The target is a phage protein from Weissella, or possibly one domain of it, and the binder is a nanobody whose residues are numbered sequentially rather than by an antibody scheme.

Target sequence: MKAIKKPIPVDVWQAVAEKQFNGKTFIVIDGADPDEVKKLVAEGYKSIGNQKDLHFEVETLEGTMRGEIDDYLVRGVQGELYVIKKYIFEQTYDVIG

Starting nanobody: QVQLVESGGGVVQPGRSLRLSCAASGSILDRSYSGWYRQAPGKQRELVASIGSSGSRTNYADSVKGRFTISRDNSKNTMYLQMNSLKPEDTAVYYCYALVYDESDDIYDDVDVYWGQGTQVTVSS

Folding the sequences together gives this model.
Amino acid sequence: MKAIKKPIPVDVWQAVAEKQFNGKTFIVIDGADPDEVKKLVAEGYKSIGNQKDLHFEVETLEGTMRGEIDDYLVRGVQGELYVIKKYIFEQTYDVIG
Amino acid sequence: QVQLVESGGGVVQPGRSLRLSCAASGSILDRSYSGWYRQAPGKQRELVASIGSSGSRTNYADSVKGRFTISRDNSKNTMYLQMNSLKPEDTAVYYCYALVYDESDDIYDDVDVYWGQGTQVTVSS
Repeated sequence: MKAIKKPIPVDVWQAVAEKQFNGKTFIVIDGADPDEVKKLVAEGYKSIGNQKDLHFEVETLEGTMRGEIDDYLVRGVQGELYVIKKYIFEQTYDVIG
Repeated sequence: QVQLVESGGGVVQPGRSLRLSCAASGSILDRSYSGWYRQAPGKQRELVASIGSSGSRTNYADSVKGRFTISRDNSKNTMYLQMNSLKPEDTAVYYCYALVYDESDDIYDDVDVYWGQGTQVTVSS
């Protein structure tokens, strides 16, 4: 049996590097409003600011998922957060809004 | 103690310009993702524009693209919103904000949001 996944829109955010005035770099959620960022943090998003290993993580019921700079954070149809590699997102998603 | 203070609001005719300012105590704008929201009567707040701490990343709502410009002046710890070609639909209270990630060691799993008091912009003939 073969199947095609139903095209249900999901919320996505790109995690990007931002350089602070003190010279340190950390990862932020690009363009997200402050209320949405607070929700994402409460749902398990965190930024790892180790300058030798900048990345972000998402806590899930199955464990911690790692995301790299420029990867995407996705809220699935049931509200679950997960990470998609930038190049995979660009090959498999259309941005509609 | 961190405070954000907006200024530059007022009543103007359609097609005119205003420049909003958001002055911060301390160097908060250098350490944060910041920007402007607006809220019209009976509506939810909407993001108008945002700017990263480096100034290189900017985002705009579709309704203001090409008319509004966000910028910052690090020497004055102040952020600006230049609003050109104003329309009646731009009438709202405009709030500046700063979203701050903790700068202590390696893990940022909390954020603080600082808001200004708001400045009224009214566009009417």

The site on the target spans strand residues including Glu18, Phe26, Val28 and Ser47, a helical face running from Pro34 to Val41, and adjoining loops. All structures and effects on binding described here are computed estimates, not measurements. Each mutant is compared with the parent, the best design up to that point; mutated residues are always the binder's, and their partners the target's.

Tyr33His/Arg57Trp/Asp106Thr alters all three CDRs. Tyr33 and Arg57 hold target Asp30 by a hydrogen bond and a salt bridge, while Asp106 forms a backbone hydrogen bond with Gly49. The complex is predicted to form less readily. The mutant has no reliable placement, perhaps because its hold on target Asp30 is weakened, although the mutations cannot be judged separately.

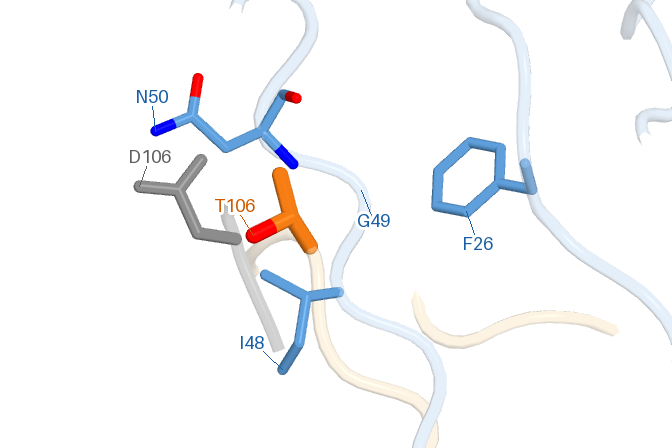
Asp106Thr near target Phe26, Ile48, Gly49 and Asn50, with the old side chain gray, the new one orange and target residues blue. In every panel, a dashed line is a polar contact in that particular model; the description keeps to bonds found in a majority of the models.

Asp30Gln changes a CDR1 residue that lies against target Phe21 and bonds to its backbone. No change in binding is predicted. Glutamine keeps the contact but loses the bond, while binder Arg45 gains a salt bridge to Asp35, so the differences may cancel.

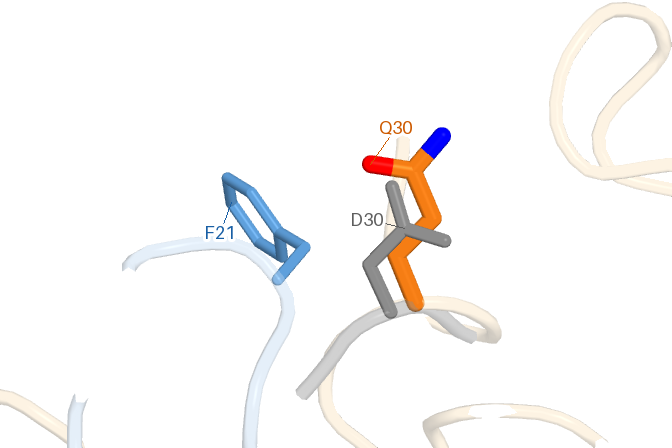
Asp30Gln beside target Phe21.

Ser53Thr affects a CDR2 residue that hydrogen bonds to Glu18 and the backbone of Lys19. It seems to enhance predicted affinity, and this mutant becomes the parent. Threonine keeps both bonds, adds another to Glu18 and rests against it, while binder Ser54 gains a backbone bond to Lys19. Some CDR1 contacts lapse, but the added methyl group plausibly seats CDR2 more firmly on the strand.

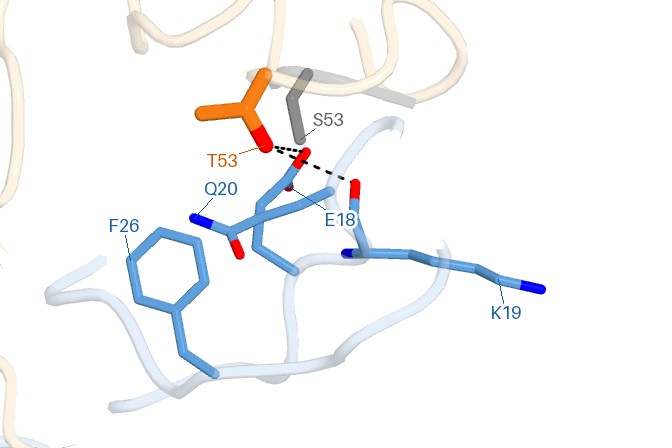
Ser53Thr with target Glu18, Lys19, Gln20 and Phe26.

In Gly55Asn/Tyr97His/Tyr101Asp, Gly55 has no lasting partner, Tyr97 touches Pro34, and Tyr101 covers Phe26, Val28 and Val37 while bonding to the Ile29 backbone. The variant shows much poorer predicted binding, with no dependable pose. A carboxylate on that hydrophobic patch is a likely, though unisolated, cause.

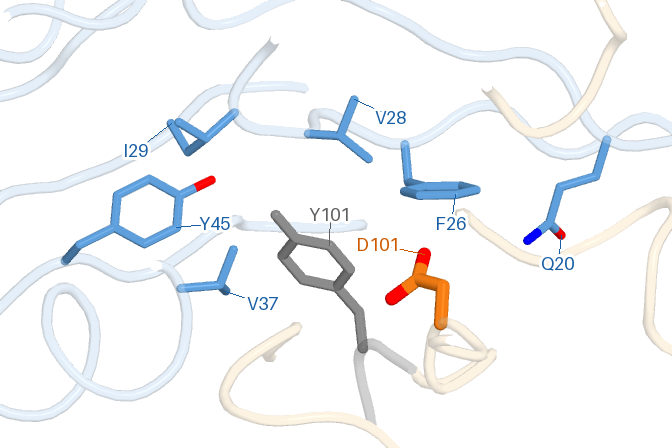
Tyr101Asp among target Gln20, Phe26, Val28, Ile29, Val37 and Tyr45.

Thr53Asn/Tyr101Arg/Asp109Tyr replaces the threonine at Glu18, the same tyrosine, and an aspartate lying against Lys46. It probably impairs binding severely in the model, which settles on no clear complex. Disturbing the CDR2 hydrogen bonds and the hydrophobic contact together could explain this.

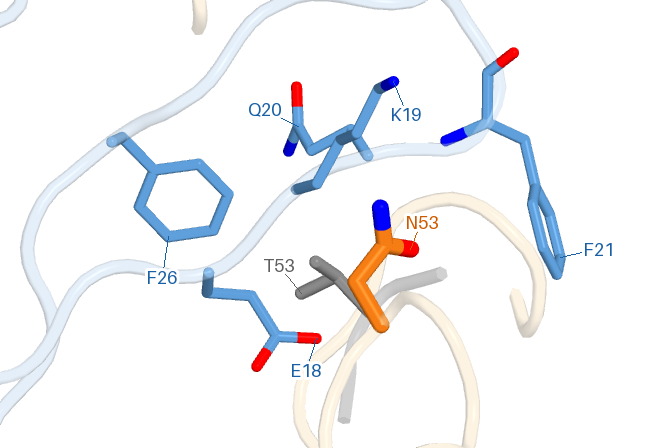
Thr53Asn with target Glu18, Lys19, Gln20, Phe21 and Phe26.

Leu99Met/Tyr101Glu/Tyr108Glu changes a leucine touching Val37 and both tyrosines that meet Phe26; Tyr108 also contacts Gln20 and Gly49 and pairs its backbone with Ser47. The prediction is a large impairment, and the binder's position becomes uncertain. Glutamates are presumably poor substitutes for aromatic rings around a phenylalanine.

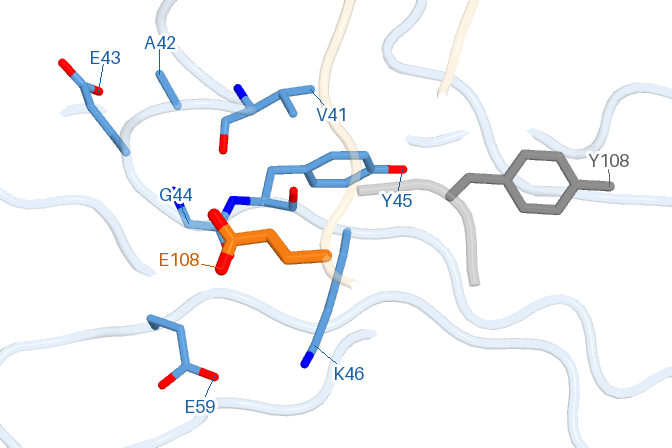
Tyr108Glu, with the mutant superimposed on the parent's pose, shown with target Val41, Ala42, Glu43, Gly44, Tyr45, Lys46 and Glu59.

Thr53Lys/Tyr101Phe/Asp109Glu again alters the residues facing Glu18, the hydrophobic patch and Lys46. The complex is expected to form far less readily, and no trustworthy structure emerges. Lysine may be too long for position 53, and phenylalanine cannot make the hydroxyl bond to Ile29, but neither effect is isolated.

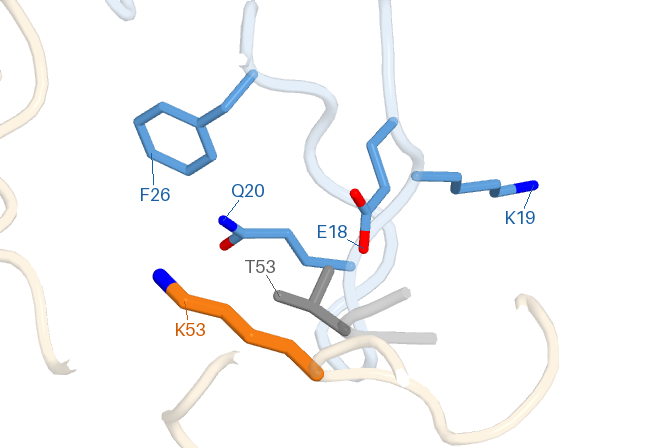
Thr53Lys with target Glu18, Lys19, Gln20 and Phe26.

Tyr108Gln removes just the ring that spans Gln20, Phe26, Ser47 and Gly49. Predicted binding decreases. Glutamine still touches Phe26 and keeps the backbone pairing with Ser47, even adding a bond there, but loses Gln20 and Gly49, and CDR2 loosens from Glu18. The broad aromatic surface thus appears to matter beyond the backbone pairing.

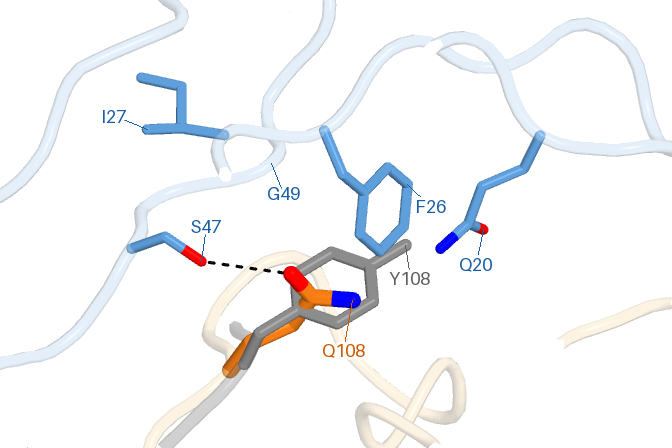
Tyr108Gln with target Gln20, Phe26, Ile27, Ser47 and Gly49.

In Ser54Glu/Asp110Trp/Val111Tyr, Ser54 bonds through its backbone to Glu18 and Lys19, Asp110 grazes Val41, and Val111 sits against Val37, Lys38 and Val41. The combination seems to diminish modelled affinity sharply, leaving no credible pose. Charge repulsion near Glu18 and crowding at the helix are both possible reasons.

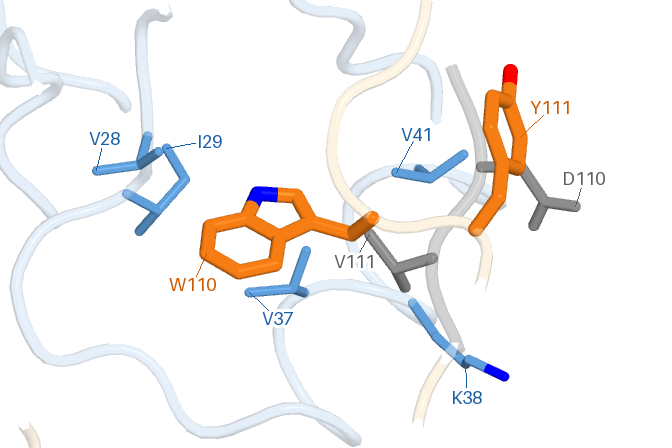
Val111Tyr and Asp110Trp with target Val28, Ile29, Val37, Lys38 and Val41.

Tyr97Val/Tyr108Asp/Val111Ile changes the contacts with Pro34, the Phe26 region and the helix, respectively. This variant shows far poorer computed binding and cannot be placed reliably. Given the result for Tyr108Gln, losing that ring probably contributes, so the share due to the other mutations is unknown.

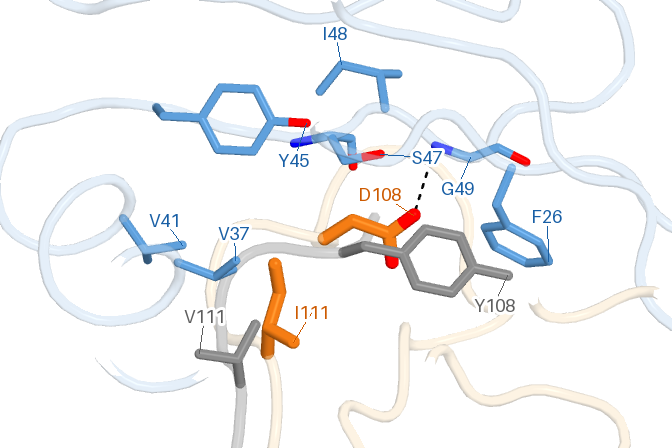
Tyr108Asp and Val111Ile with target Phe26, Val37, Val41, Tyr45, Ser47, Ile48 and Gly49.

Asp106Gly removes a CDR3 side chain that, in this parent, forms a salt bridge with Lys24 and touches Gly49. It probably makes no difference to predicted binding and is not adopted. The backbone bond to Gly49 survives, suggesting that the side chain is dispensable.

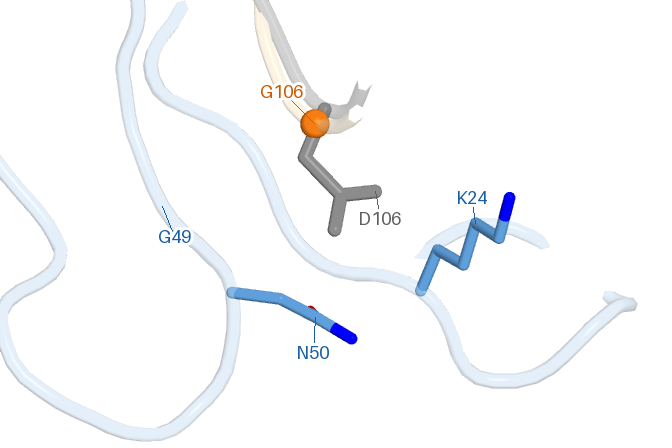
Asp106Gly with target Lys24, Gly49 and Asn50.

Ser32Ala/Asp102Asn/Asp106Gly combines that removal with mutations of two residues lacking any stable target contact. The prediction is an improvement, and all three are carried into the new parent. Ala32 and Asn102 remain without partners, and Gly106 keeps its backbone bond. Binder Tyr33 regains a bond to Gly31 and binder Trp115 reaches Asp35, but other contacts are lost, so the interface does not clearly explain the gain. Since Asp106Gly alone is neutral, the other mutations or the combination may act through loop shape or reduced negative charge.

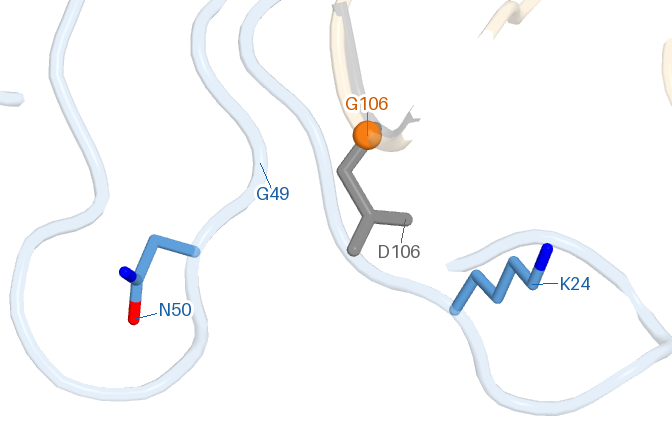
Asp106Gly, as part of the triple mutant, with target Lys24, Gly49 and Asn50.

Val111Trp enlarges the residue now resting on Lys38 and Val41. The complex is predicted to form much less readily, with no well-defined pose. This single mutation suggests that there is too little room against the helix for an indole ring.

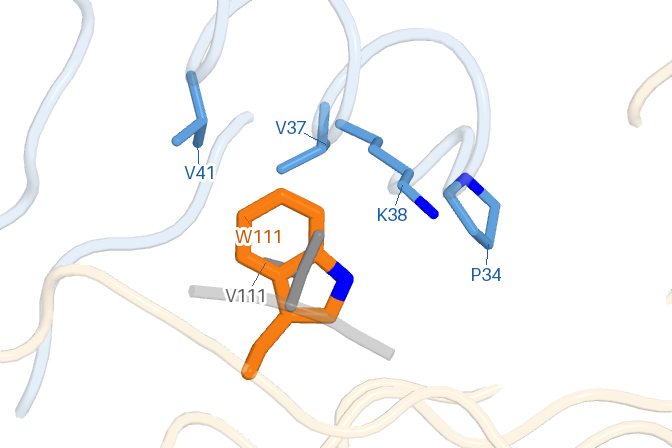
Val111Trp with target Pro34, Val37, Lys38 and Val41.

Tyr101Trp enlarges the ring that covers Phe26, Val28 and Val37 and bonds to Ile29. Computed binding is essentially unchanged, and the parent is retained. Tryptophan loses the hydrogen bond but extends its contacts to Ile29, Val41 and Tyr45, so added hydrophobic surface may compensate.

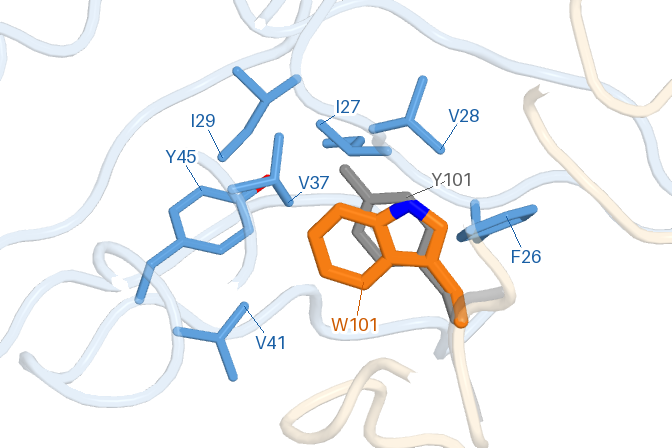
Tyr101Trp among target Phe26, Ile27, Val28, Ile29, Val37, Val41 and Tyr45.

Ser56Asp/Ser104Tyr/Ile107Val changes two serines without steady partners and an isoleucine lying on Lys46 and Ile48. It seems to leave predicted affinity intact and is not adopted. Valine keeps both contacts, Asp56 only brushes Lys19, and Tyr104 finds no partner, consistent with mild or peripheral changes.

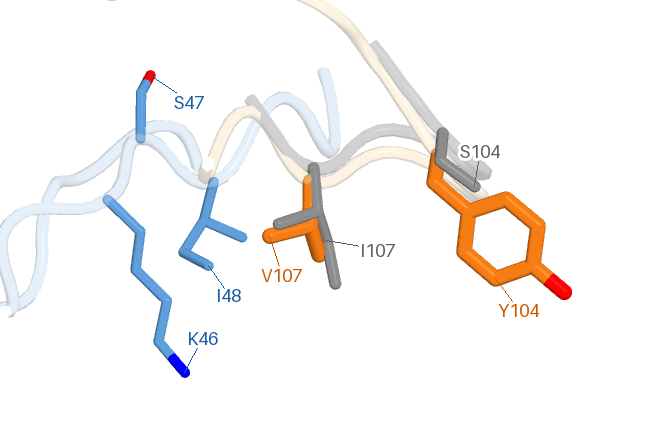
Ile107Val and Ser104Tyr with target Lys46, Ser47 and Ile48.

Ser56Asp alone tests one of those unengaged serines, in CDR2. The variant shows unchanged predicted binding, so the parent stands. Binder Ser54 loses a bond to Glu18, but the aspartate makes no lasting contact, which probably explains why it matters little.

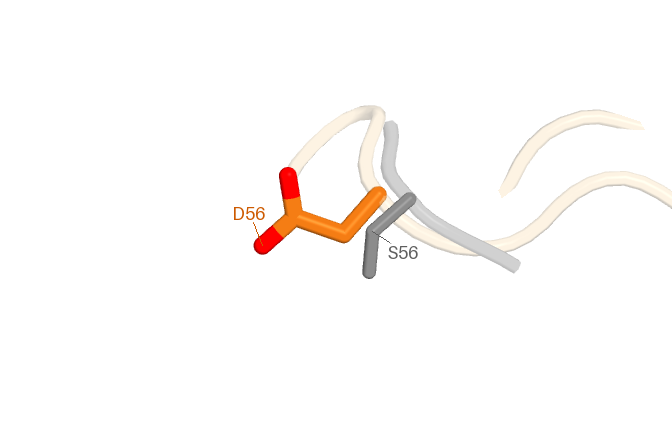
Ser56Asp, with no target residue near enough to be drawn.

The best design overall is Ser32Ala/Ser53Thr/Asp102Asn/Asp106Gly. It is predicted to bind far better than the starting nanobody, although confidence in its modelled interface is only moderate.

Final sequence: QVQLVESGGGVVQPGRSLRLSCAASGSILDRAYSGWYRQAPGKQRELVASIGTSGSRTNYADSVKGRFTISRDNSKNTMYLQMNSLKPEDTAVYYCYALVYNESDGIYDDVDVYWGQGTQVTVSS

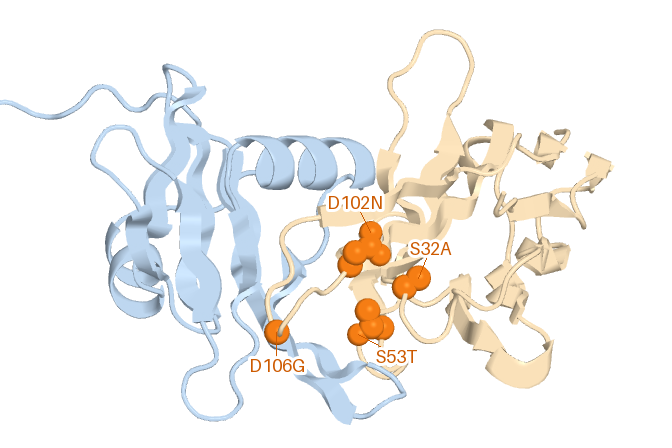
The final complex, with the target pale blue, the binder pale orange and side chains differing from the start as orange spheres.

The predictions favor a binder that covers the target's hydrophobic patch at Phe26, Val28 and Val37 with aromatic rings: tyrosine or tryptophan at binder position 101, and tyrosine at 108. Beside target Glu18 and Lys19 they favor a small hydroxyl-bearing residue at 53, threonine over serine. Against the target helix they favor a compact hydrophobic residue such as valine at 111. Binder positions 106 and 108 supply backbone bonds to target Gly49 and Ser47, and 106 needs no side chain for this. Binder Tyr33 and Asn59 hold target Asp30, binder Arg57 pairs with Glu18, and binder Tyr37, Arg45, Tyr97 and Trp115 meet target Asp33 to Asp35, although none is tested alone. Binder positions 30, 56, 104 and 107 tolerate the substitutions tried. The changes to avoid are tryptophan at 111, loss of the ring at 108 and, on the weaker evidence of combined mutants, charged side chains at 53, 101 or 108.